The target is the molybdopterin synthase subunit MoaD from Cytophaga.

Target sequence: MKVHVFAALKDVMPAALELNATDIRTIRELKETLLLTYPDAVTLLNACRFSSEKEILPLEKEITDYENIFVIPPSSGG

Starting nanobody, numbered sequentially along the chain: QVQLQESGGGLVQAGGSLRLSCAASGNISSIISMGWYRQAPGKEREFVAAIFNHDTTDYADSVKGRFTISRDNAKNTVYLQMNSLKPEDTAVYYCASNFGTYWGQGTQVTVSS

Structure prediction before any mutation:
Amino acid sequence: MKVHVFAALKDVMPAALELNATDIRTIRELKETLLLTYPDAVTLLNACRFSSEKEILPLEKEITDYENIFVIPPSSGG
Amino acid sequence: QVQLQESGGGLVQAGGSLRLSCAASGNISSIISMGWYRQAPGKEREFVAAIFNHDTTDYADSVKGRFTISRDNAKNTVYLQMNSLKPEDTAVYYCASNFGTYWGQGTQVTVSS
Repeated sequence: MKVHVFAALKDVMPAALELNATDIRTIRELKETLLLTYPDAVTLLNACRFSSEKEILPLEKEITDYENIFVIPPSSGG
Repeated sequence: QVQLQESGGGLVQAGGSLRLSCAASGNISSIISMGWYRQAPGKEREFVAAIFNHDTTDYADSVKGRFTISRDNAKNTVYLQMNSLKPEDTAVYYCASNFGTYWGQGTQVTVSS
């Protein structure tokens, strides 16, 4: 599973990363993994939206078959 | 199905400005993001700028401070204002939606020294 981050998230974590998704079944589990891996990104990640190519994904969405997840932080006045 | 139509490309001297437009049609409600990519001869296509729902924007480092992406929701149109243009900005510029799911045909931008 490839995770793509944008805007201010690129300052505190890699813009693209490959995750081994054996234990990541939902958006909530993905978010928790990122929070543990990138502690400098915690404030931004807690405000982010997660998306596929087709839709914004809720925290309980099962994503085991997803190839790409997009992480979009809130606007910072830009 | 989303259709994208670019316009506004052309020839400009270094230091000049251009504004690109990308009009979207079709299933507009499915659009999560719109953005711009560019491809120079002999190079891979590269990200330039994106705008998301809720007006979050993102830029490649090479264009920050010079390019501005914006949106007119009434016209379903995204703009790329390109200022302080350099010869290395010469490329075909492509509009894309939903992280590259849909693409326009491209518009040529040529910056002469």

All structures and binding outcomes here are computed predictions, and none has been measured in an assay.

Is the T101R variant predicted to bind the target less well than the starting design?

Prediction: No, it binds better. In the binder's CDR3, T101 only grazes target E53, whereas arginine lies against both E53 and K54. The longer side chain probably adds enough contact to outweigh placing a positive charge near K54. CDR2 adjusts too: binder H54 leaves target R49 to hydrogen-bond with the P73 backbone and rest against P74 and S75, while binder T56 loses its bond to P73. This variant becomes the baseline, the best design so far, on which further swaps are made.

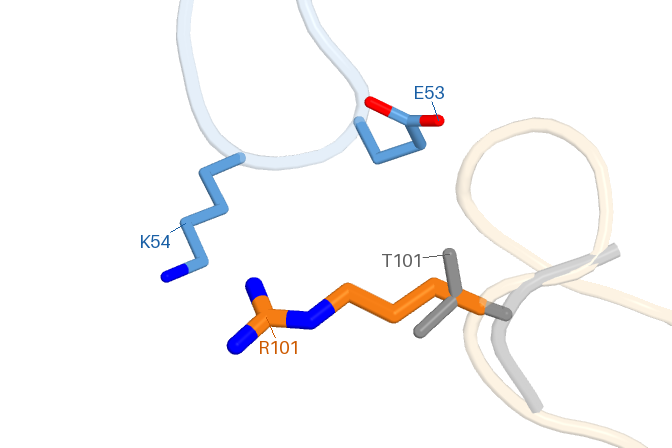
T101R beside target E53 and K54, with the old side chain gray, the new one orange and target residues blue. Only one of the repeated predictions is pictured each time, with dashes for its possible hydrogen bonds; the text counts only contacts that most of the models share.

Which direction does predicted binding move with D58L?

Prediction: Sharply downward. Binder D58, in CDR2, sits against target F6 and A7, hydrogen-bonds to the A7 backbone and forms a salt bridge with K10. Leucine is similar in size but can make neither polar interaction, which likely explains why the variant cannot be placed reliably on the target. D58 stays.

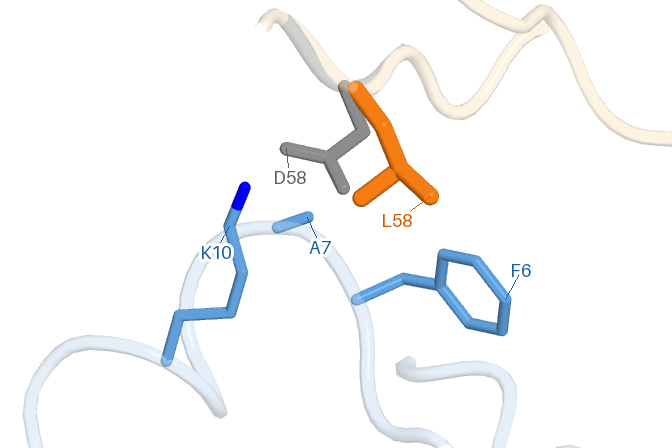
D58L laid onto the baseline pose, with target F6, A7 and K10.

In which direction does N98E push predicted binding?

Prediction: Downward. Binder N98, in CDR3, hydrogen-bonds to the backbone of target E53, while glutamate only brushes E53 and K54. Glutamate is longer, lacks the amide's hydrogen-bond donor and brings negative charge toward an acidic residue, any of which could hurt. Binder N53 and H54 gain hydrogen bonds to target R49, but H54 gives up its hold on P73 through S75. The swap is dropped.

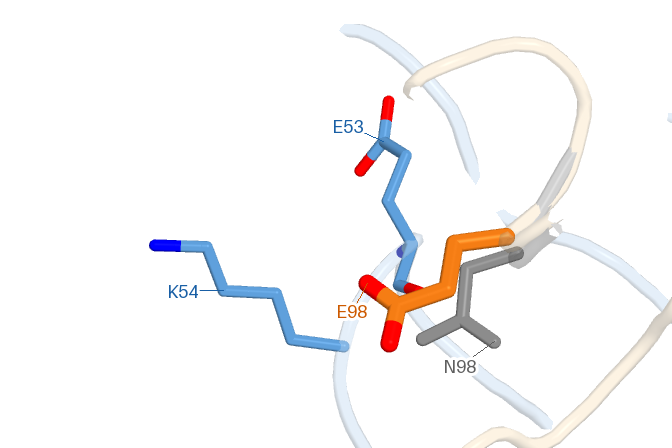
N98E near target E53 and K54.

I'm curious whether D58S with Y59R is expected to leave the target bound more firmly than the baseline does.

Prediction: No, far less firmly, and the model finds no dependable arrangement for the complex. Both CDR2 residues normally engage target K10, D58 through its charge and Y59 through its backbone. Serine cannot form the salt bridge, and arginine may repel the lysine. The two effects cannot be separated, and neither swap is kept.

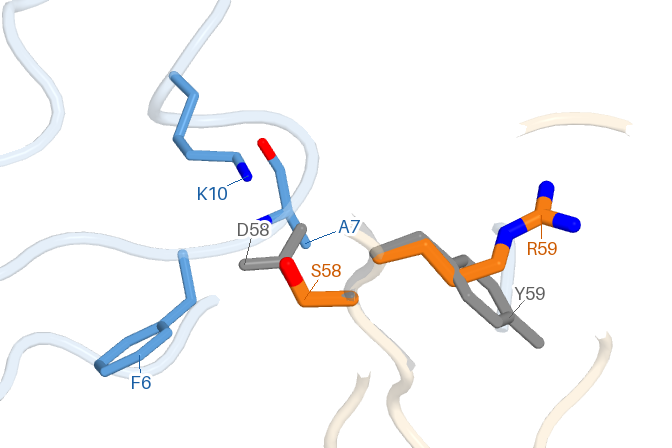
D58S and Y59R laid onto the baseline pose, with target F6, A7 and K10.

What happens to binding when the binder carries T57S and R101Y?

Prediction: It probably stays level. At CDR2 position 57, serine skims target A7 just as threonine does. Tyrosine at 101 keeps the contact with target E53 and K54 and replaces the like-charge pairing with a hydrogen bond to K54. Binder F52 and T56 also come to lean on target P73. These additions bring no clear gain, so the baseline stands, but position 101 appears not to need a positive charge.

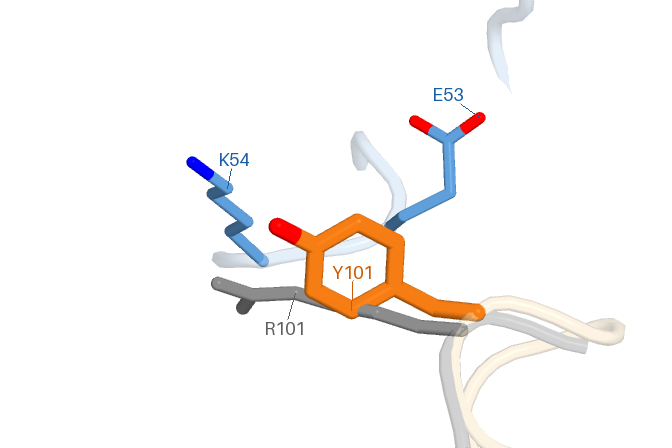
R101Y beside target E53 and K54.

What is the net effect on predicted binding when the baseline takes I32L and D58F?

Prediction: A large net loss, with no trustworthy binding geometry. In the baseline, I32 in CDR1 rests against target E55, and leucine changes its branching. Phenylalanine at 58 removes the groups that bond to target A7 and K10. The D58L result makes position 58 a likely culprit, though I32L may contribute. Both swaps are discarded.

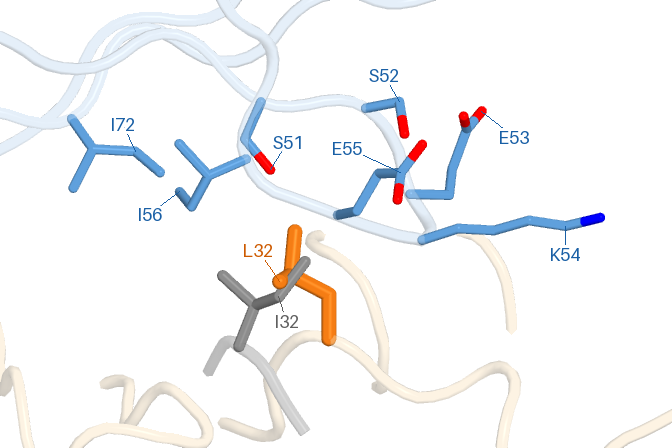
I32L beside target residues S51 through I56 and I72.

Is the variant with I32T and N98S predicted to bind less well than the baseline?

Prediction: Yes, far less well, and its placement on the target is uncertain. Threonine offers less nonpolar surface than isoleucine to target E55, and serine may be too short to reach the E53 backbone as asparagine does. Weakening both holds on this acidic loop could explain the result, although neither swap is tested alone. The baseline is unchanged.

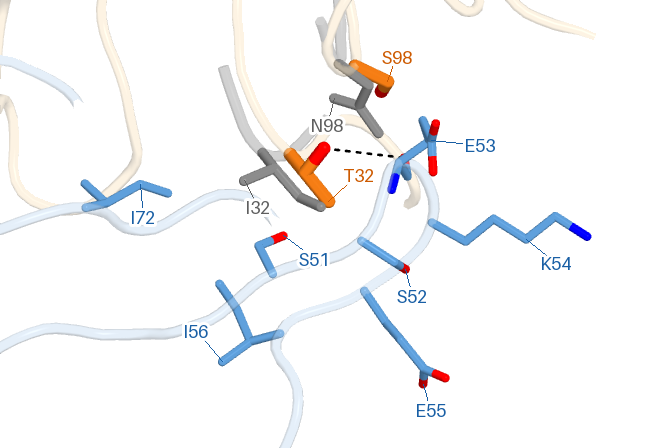
I32T and N98S with target residues S51 through I56 and I72.

Which direction does predicted binding move with T57S and R101S?

Prediction: Downward. Binder S57 again just grazes target A7, while serine at 101 keeps only a faint touch on E53 and loses K54. This variant differs from the level-binding T57S and R101Y variant only at 101, so the drop points to that position. Arginine and tyrosine seem to supply a reach that serine and threonine lack. R101 stays.

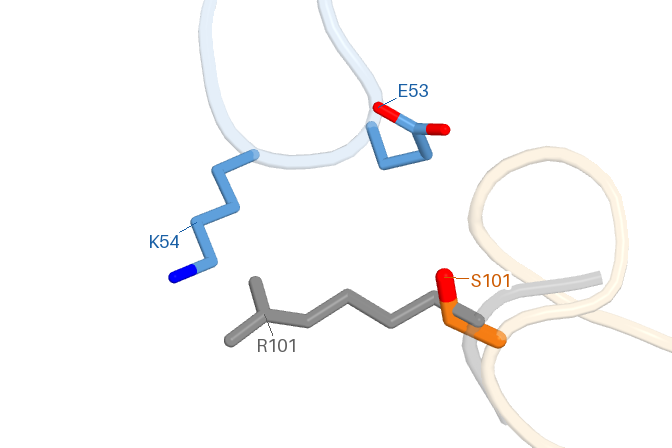
R101S near target E53 and K54.

In which direction do I32Y and D58M push predicted binding?

Prediction: Steeply downward, leaving no credible model of the complex. Tyrosine puts a bulky ring where binder I32 meets target E55. Methionine is flexible but uncharged, so it cannot replace the salt bridge from binder D58 to target K10. The outcome fits the other losses of D58, though the tyrosine's share is unknown. Neither swap is retained.

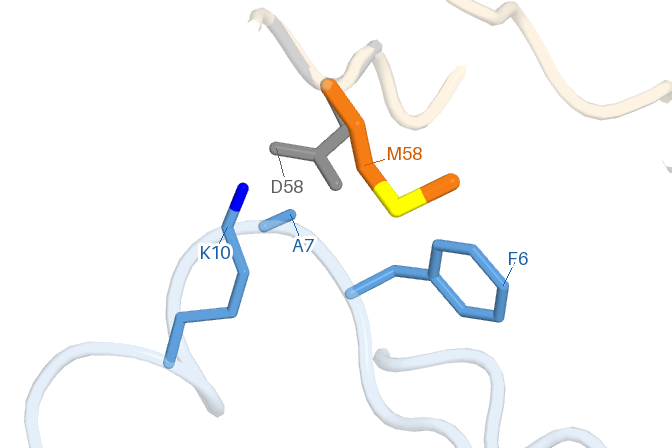
D58M laid onto the baseline pose, with target F6, A7 and K10.

I'd appreciate your insight: are T56I and T57D expected to leave the target bound more firmly?

Prediction: No, less firmly. In this baseline, T56 in CDR2 hydrogen-bonds to the backbone of target P74 and S75. Isoleucine trades that bonding for nonpolar contact along P73 through S75, while aspartate at 57 remains at the fringe of target A7. Binder H54 also loses its P73 bond and P74 contact, and binder D58 slips off target F6. Disturbing these neighbors may be the real cost, but either swap could cause it. The baseline holds.

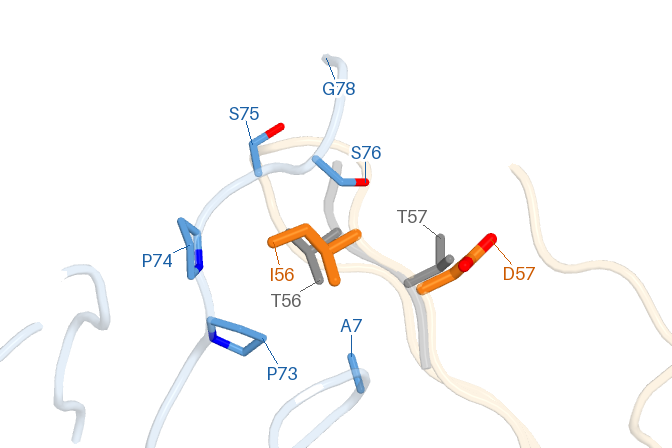
T56I and T57D with target A7, P73, P74 and S75.

What happens to binding when the binder carries N53D and D55G?

Prediction: It probably improves. Neither CDR2 residue has a steady target contact in the baseline. Aspartate at 53 now forms a salt bridge with target R49, whose positive charge suits an acidic partner, while glycine at 55 stays out of contact. The salt bridge is the likelier explanation, though glycine could also help the loop bend. Both swaps enter the baseline.

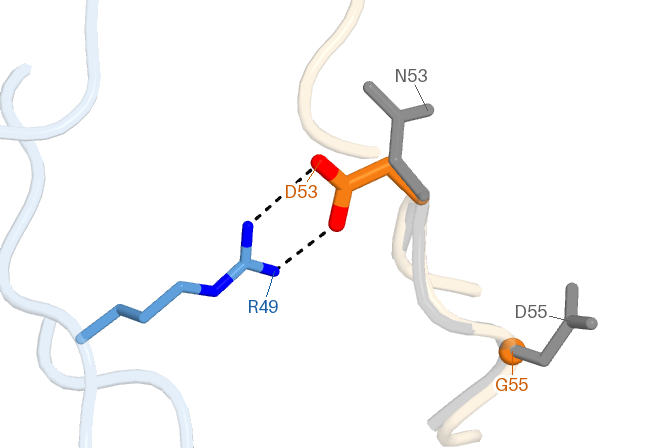
N53D and D55G with target R49.

What is the net effect on predicted binding when the baseline takes I32L alone?

Prediction: A net loss. Binder I32 lies against target E55, and leucine reaches both E55 and I56, so the contacts do not explain the decline. Isoleucine's branching close to the backbone may suit the shape of CDR1 better. I32 stays.

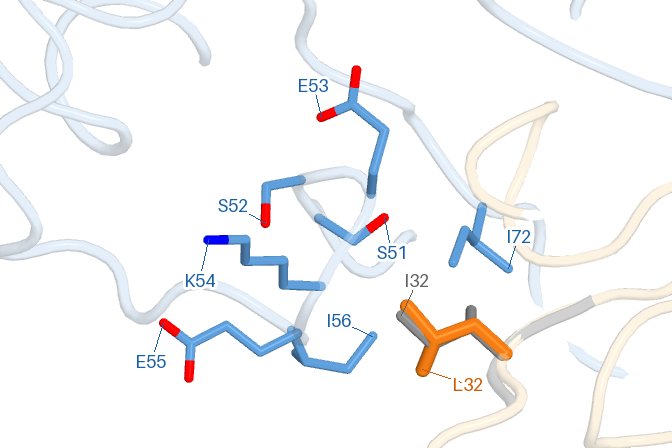
I32L with target E55, I56 and neighboring residues.

Is the variant with F52V and Y59D predicted to bind less well than the baseline?

Prediction: Yes, much less well. The ring of binder F52, in CDR2, spans target F6 and I72, but valine reaches only I72. With aspartate at 59, the backbone hydrogen bond to target K10 fades to a glancing contact, despite the attractive charge. Binder H54 also moves from target P73 through S75 back to R49, while binder I32 gains contact with K54 and T56 bonds to the P73 backbone. Poorer hydrophobic coverage and a looser hold on K10 may both matter. Neither swap is kept.

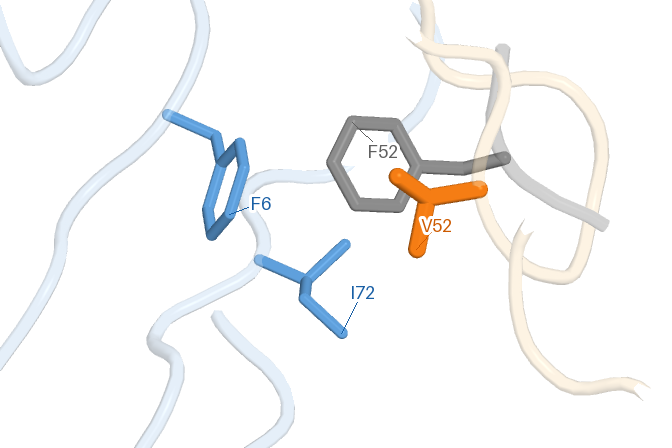
F52V beside target F6 and I72.

Which direction does predicted binding move with D58Y?

Prediction: Far downward, and the binder has no well-defined position on the target. Tyrosine could in principle meet the ring of target F6 and offer a hydrogen bond, but it is much larger than aspartate and uncharged. The site between target A7 and K10 seems to need a compact acid, so D58 remains.

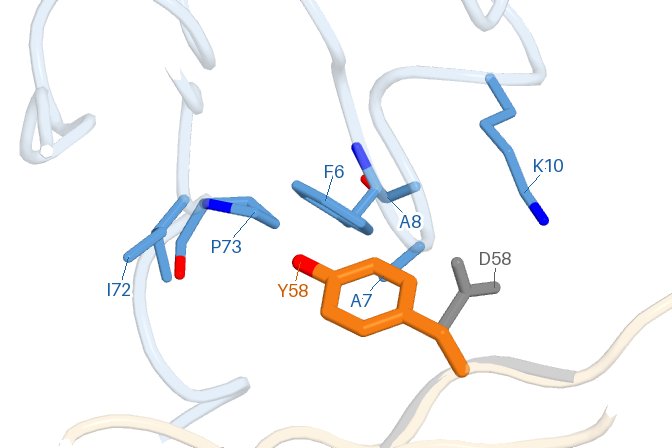
D58Y laid onto the baseline pose, with target F6, A7, K10 and nearby residues.

In which direction do I32S and D58Y push predicted binding?

Prediction: Strongly downward, again without a reliable docking geometry. Serine removes most of the side chain that binder I32 presents to target E55, and tyrosine removes the charge facing target K10. D58Y alone already causes a large predicted loss, so little can be learned about I32S except that it offers no rescue. Both are dropped.

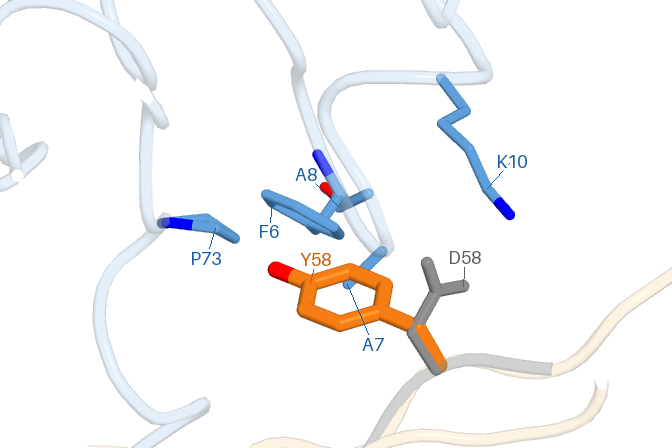
D58Y laid onto the baseline pose, near target F6, A7, A8, K10 and P73.

I'm curious whether H54Y with N98R is expected to leave the target bound more firmly.

Prediction: No, far less firmly. Binder H54 bonds to the target P73 backbone and touches P74 and S75, whereas tyrosine lies against R49 instead. Arginine at 98 loses the bond to the target E53 backbone and presses against the like-charged K54, which binder R101 no longer contacts. Binder T56 shifts its backbone bonding from P74 to P73 and S75 while resting on P74. Both larger side chains appear to disrupt useful hydrogen bonds, so the blame cannot be divided. The baseline stays.

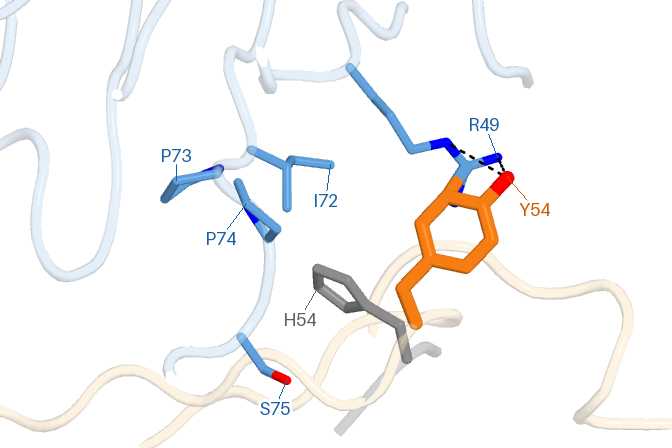
H54Y with target R49, I72, P73, P74 and S75.

What happens to binding when the binder carries S33M and G55D?

Prediction: It probably improves. Neither position 33 in CDR1 nor position 55 in CDR2 touches the target steadily, before or after, and binder T56 even loses its bond to the target P74 backbone. The contacts leave this gain unexplained, though an effect on loop shape is possible. Both swaps are carried forward, returning position 55 to its original aspartate.

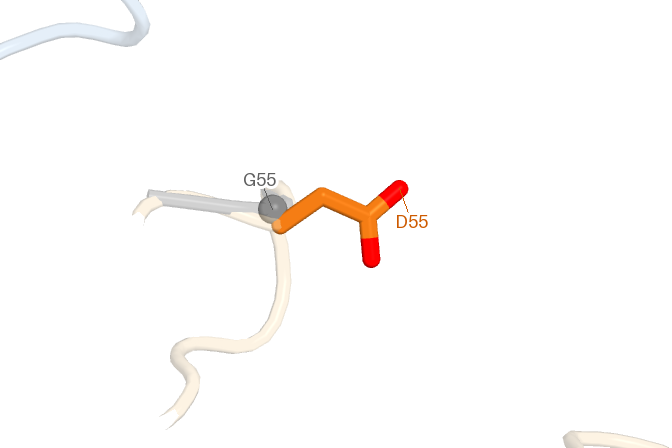
G55D, with no target residue close enough to be drawn.

What is the net effect on predicted binding when the baseline takes H54N and T56V?

Prediction: A net gain. Asparagine at 54 keeps the hydrogen bond to the target P73 backbone while giving up histidine's contact with P74 and S75. Binder T56 by now only brushes target A7 and P73 through S75, and the similarly shaped valine settles against S75. With the hydroxyl no longer bonding to the target, a methyl group may be the better occupant. Neither swap can be credited separately, and the pair joins the baseline.

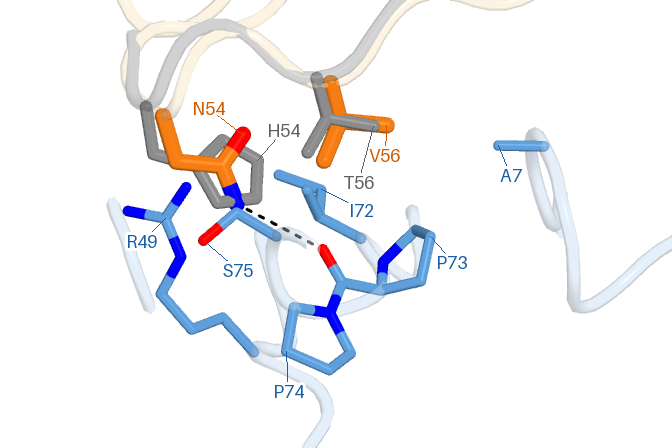
H54N and T56V with target A7, R49, I72 and P73 through S75.

Is the variant with D55G and T57L predicted to bind less well than the baseline?

Prediction: No, about as well. Binder position 55 stays clear of the target, and leucine at 57 only skims target A7, as threonine does. Both side chains seem peripheral to the interface, and the baseline is retained.

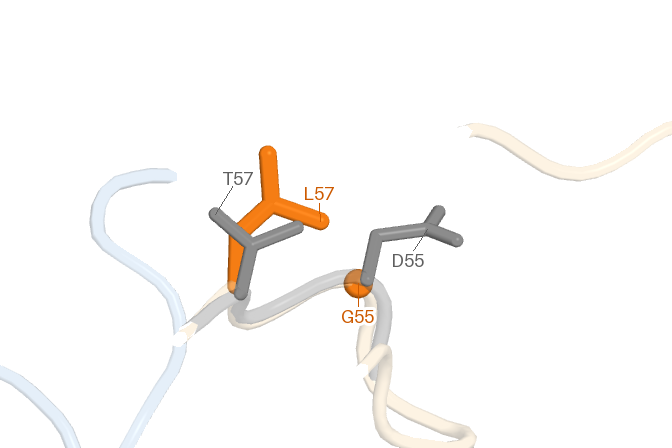
T57L and D55G, with no target residue close enough to be drawn.

The best design overall carries S33M, N53D, H54N, T56V and T101R. It is predicted to bind far better than the starting nanobody, and its interface is modelled with confidence.

Final sequence: QVQLQESGGGLVQAGGSLRLSCAASGNISSIIMMGWYRQAPGKEREFVAAIFDNDVTDYADSVKGRFTISRDNAKNTVYLQMNSLKPEDTAVYYCASNFGRYWGQGTQVTVSS

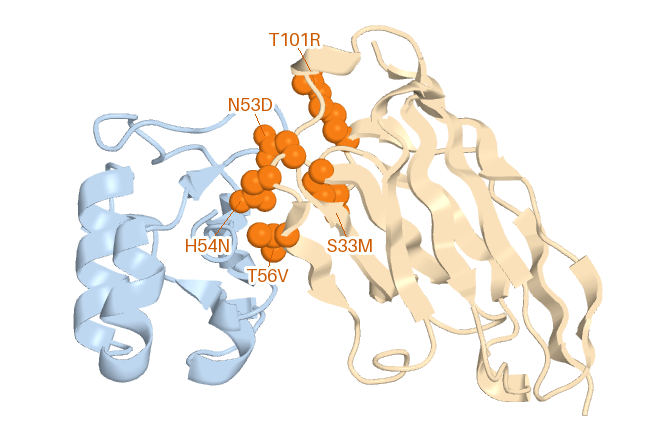
The final complex, with the target pale blue, the binder pale orange and side chains that differ from the start as orange spheres.

So what does this target want from a binder?

Above all, the predictions favor aspartate at binder position 58, where it meets target F6, the A7 backbone and K10. Every variant that replaces it suffers a large predicted loss. Beside it, binder Y59 holds K10 through its backbone, while the rings of binder F52 and F99 cover the hydrophobic patch of target F6, F70 and I72, although F99 is never varied.

Around that core, the predictions favor an acid at binder position 53 facing target R49, a compact hydrogen-bonding residue at 54 for the P73 backbone, and valine at 56 against S75, each supported by paired swaps only. Along target E53 through I56, they favor binder I32, the neutral amide of N98 and a large side chain such as arginine or tyrosine at 101. Binder positions 55 and 57 look more tolerant, and M33 accompanies a gain without an evident contact.

The predictions argue against removing the acid at 58, shortening 101, or putting leucine at 32 or a long charged residue at 98. Shrinking F52 and enlarging position 54 also look risky, though each is seen only alongside another swap.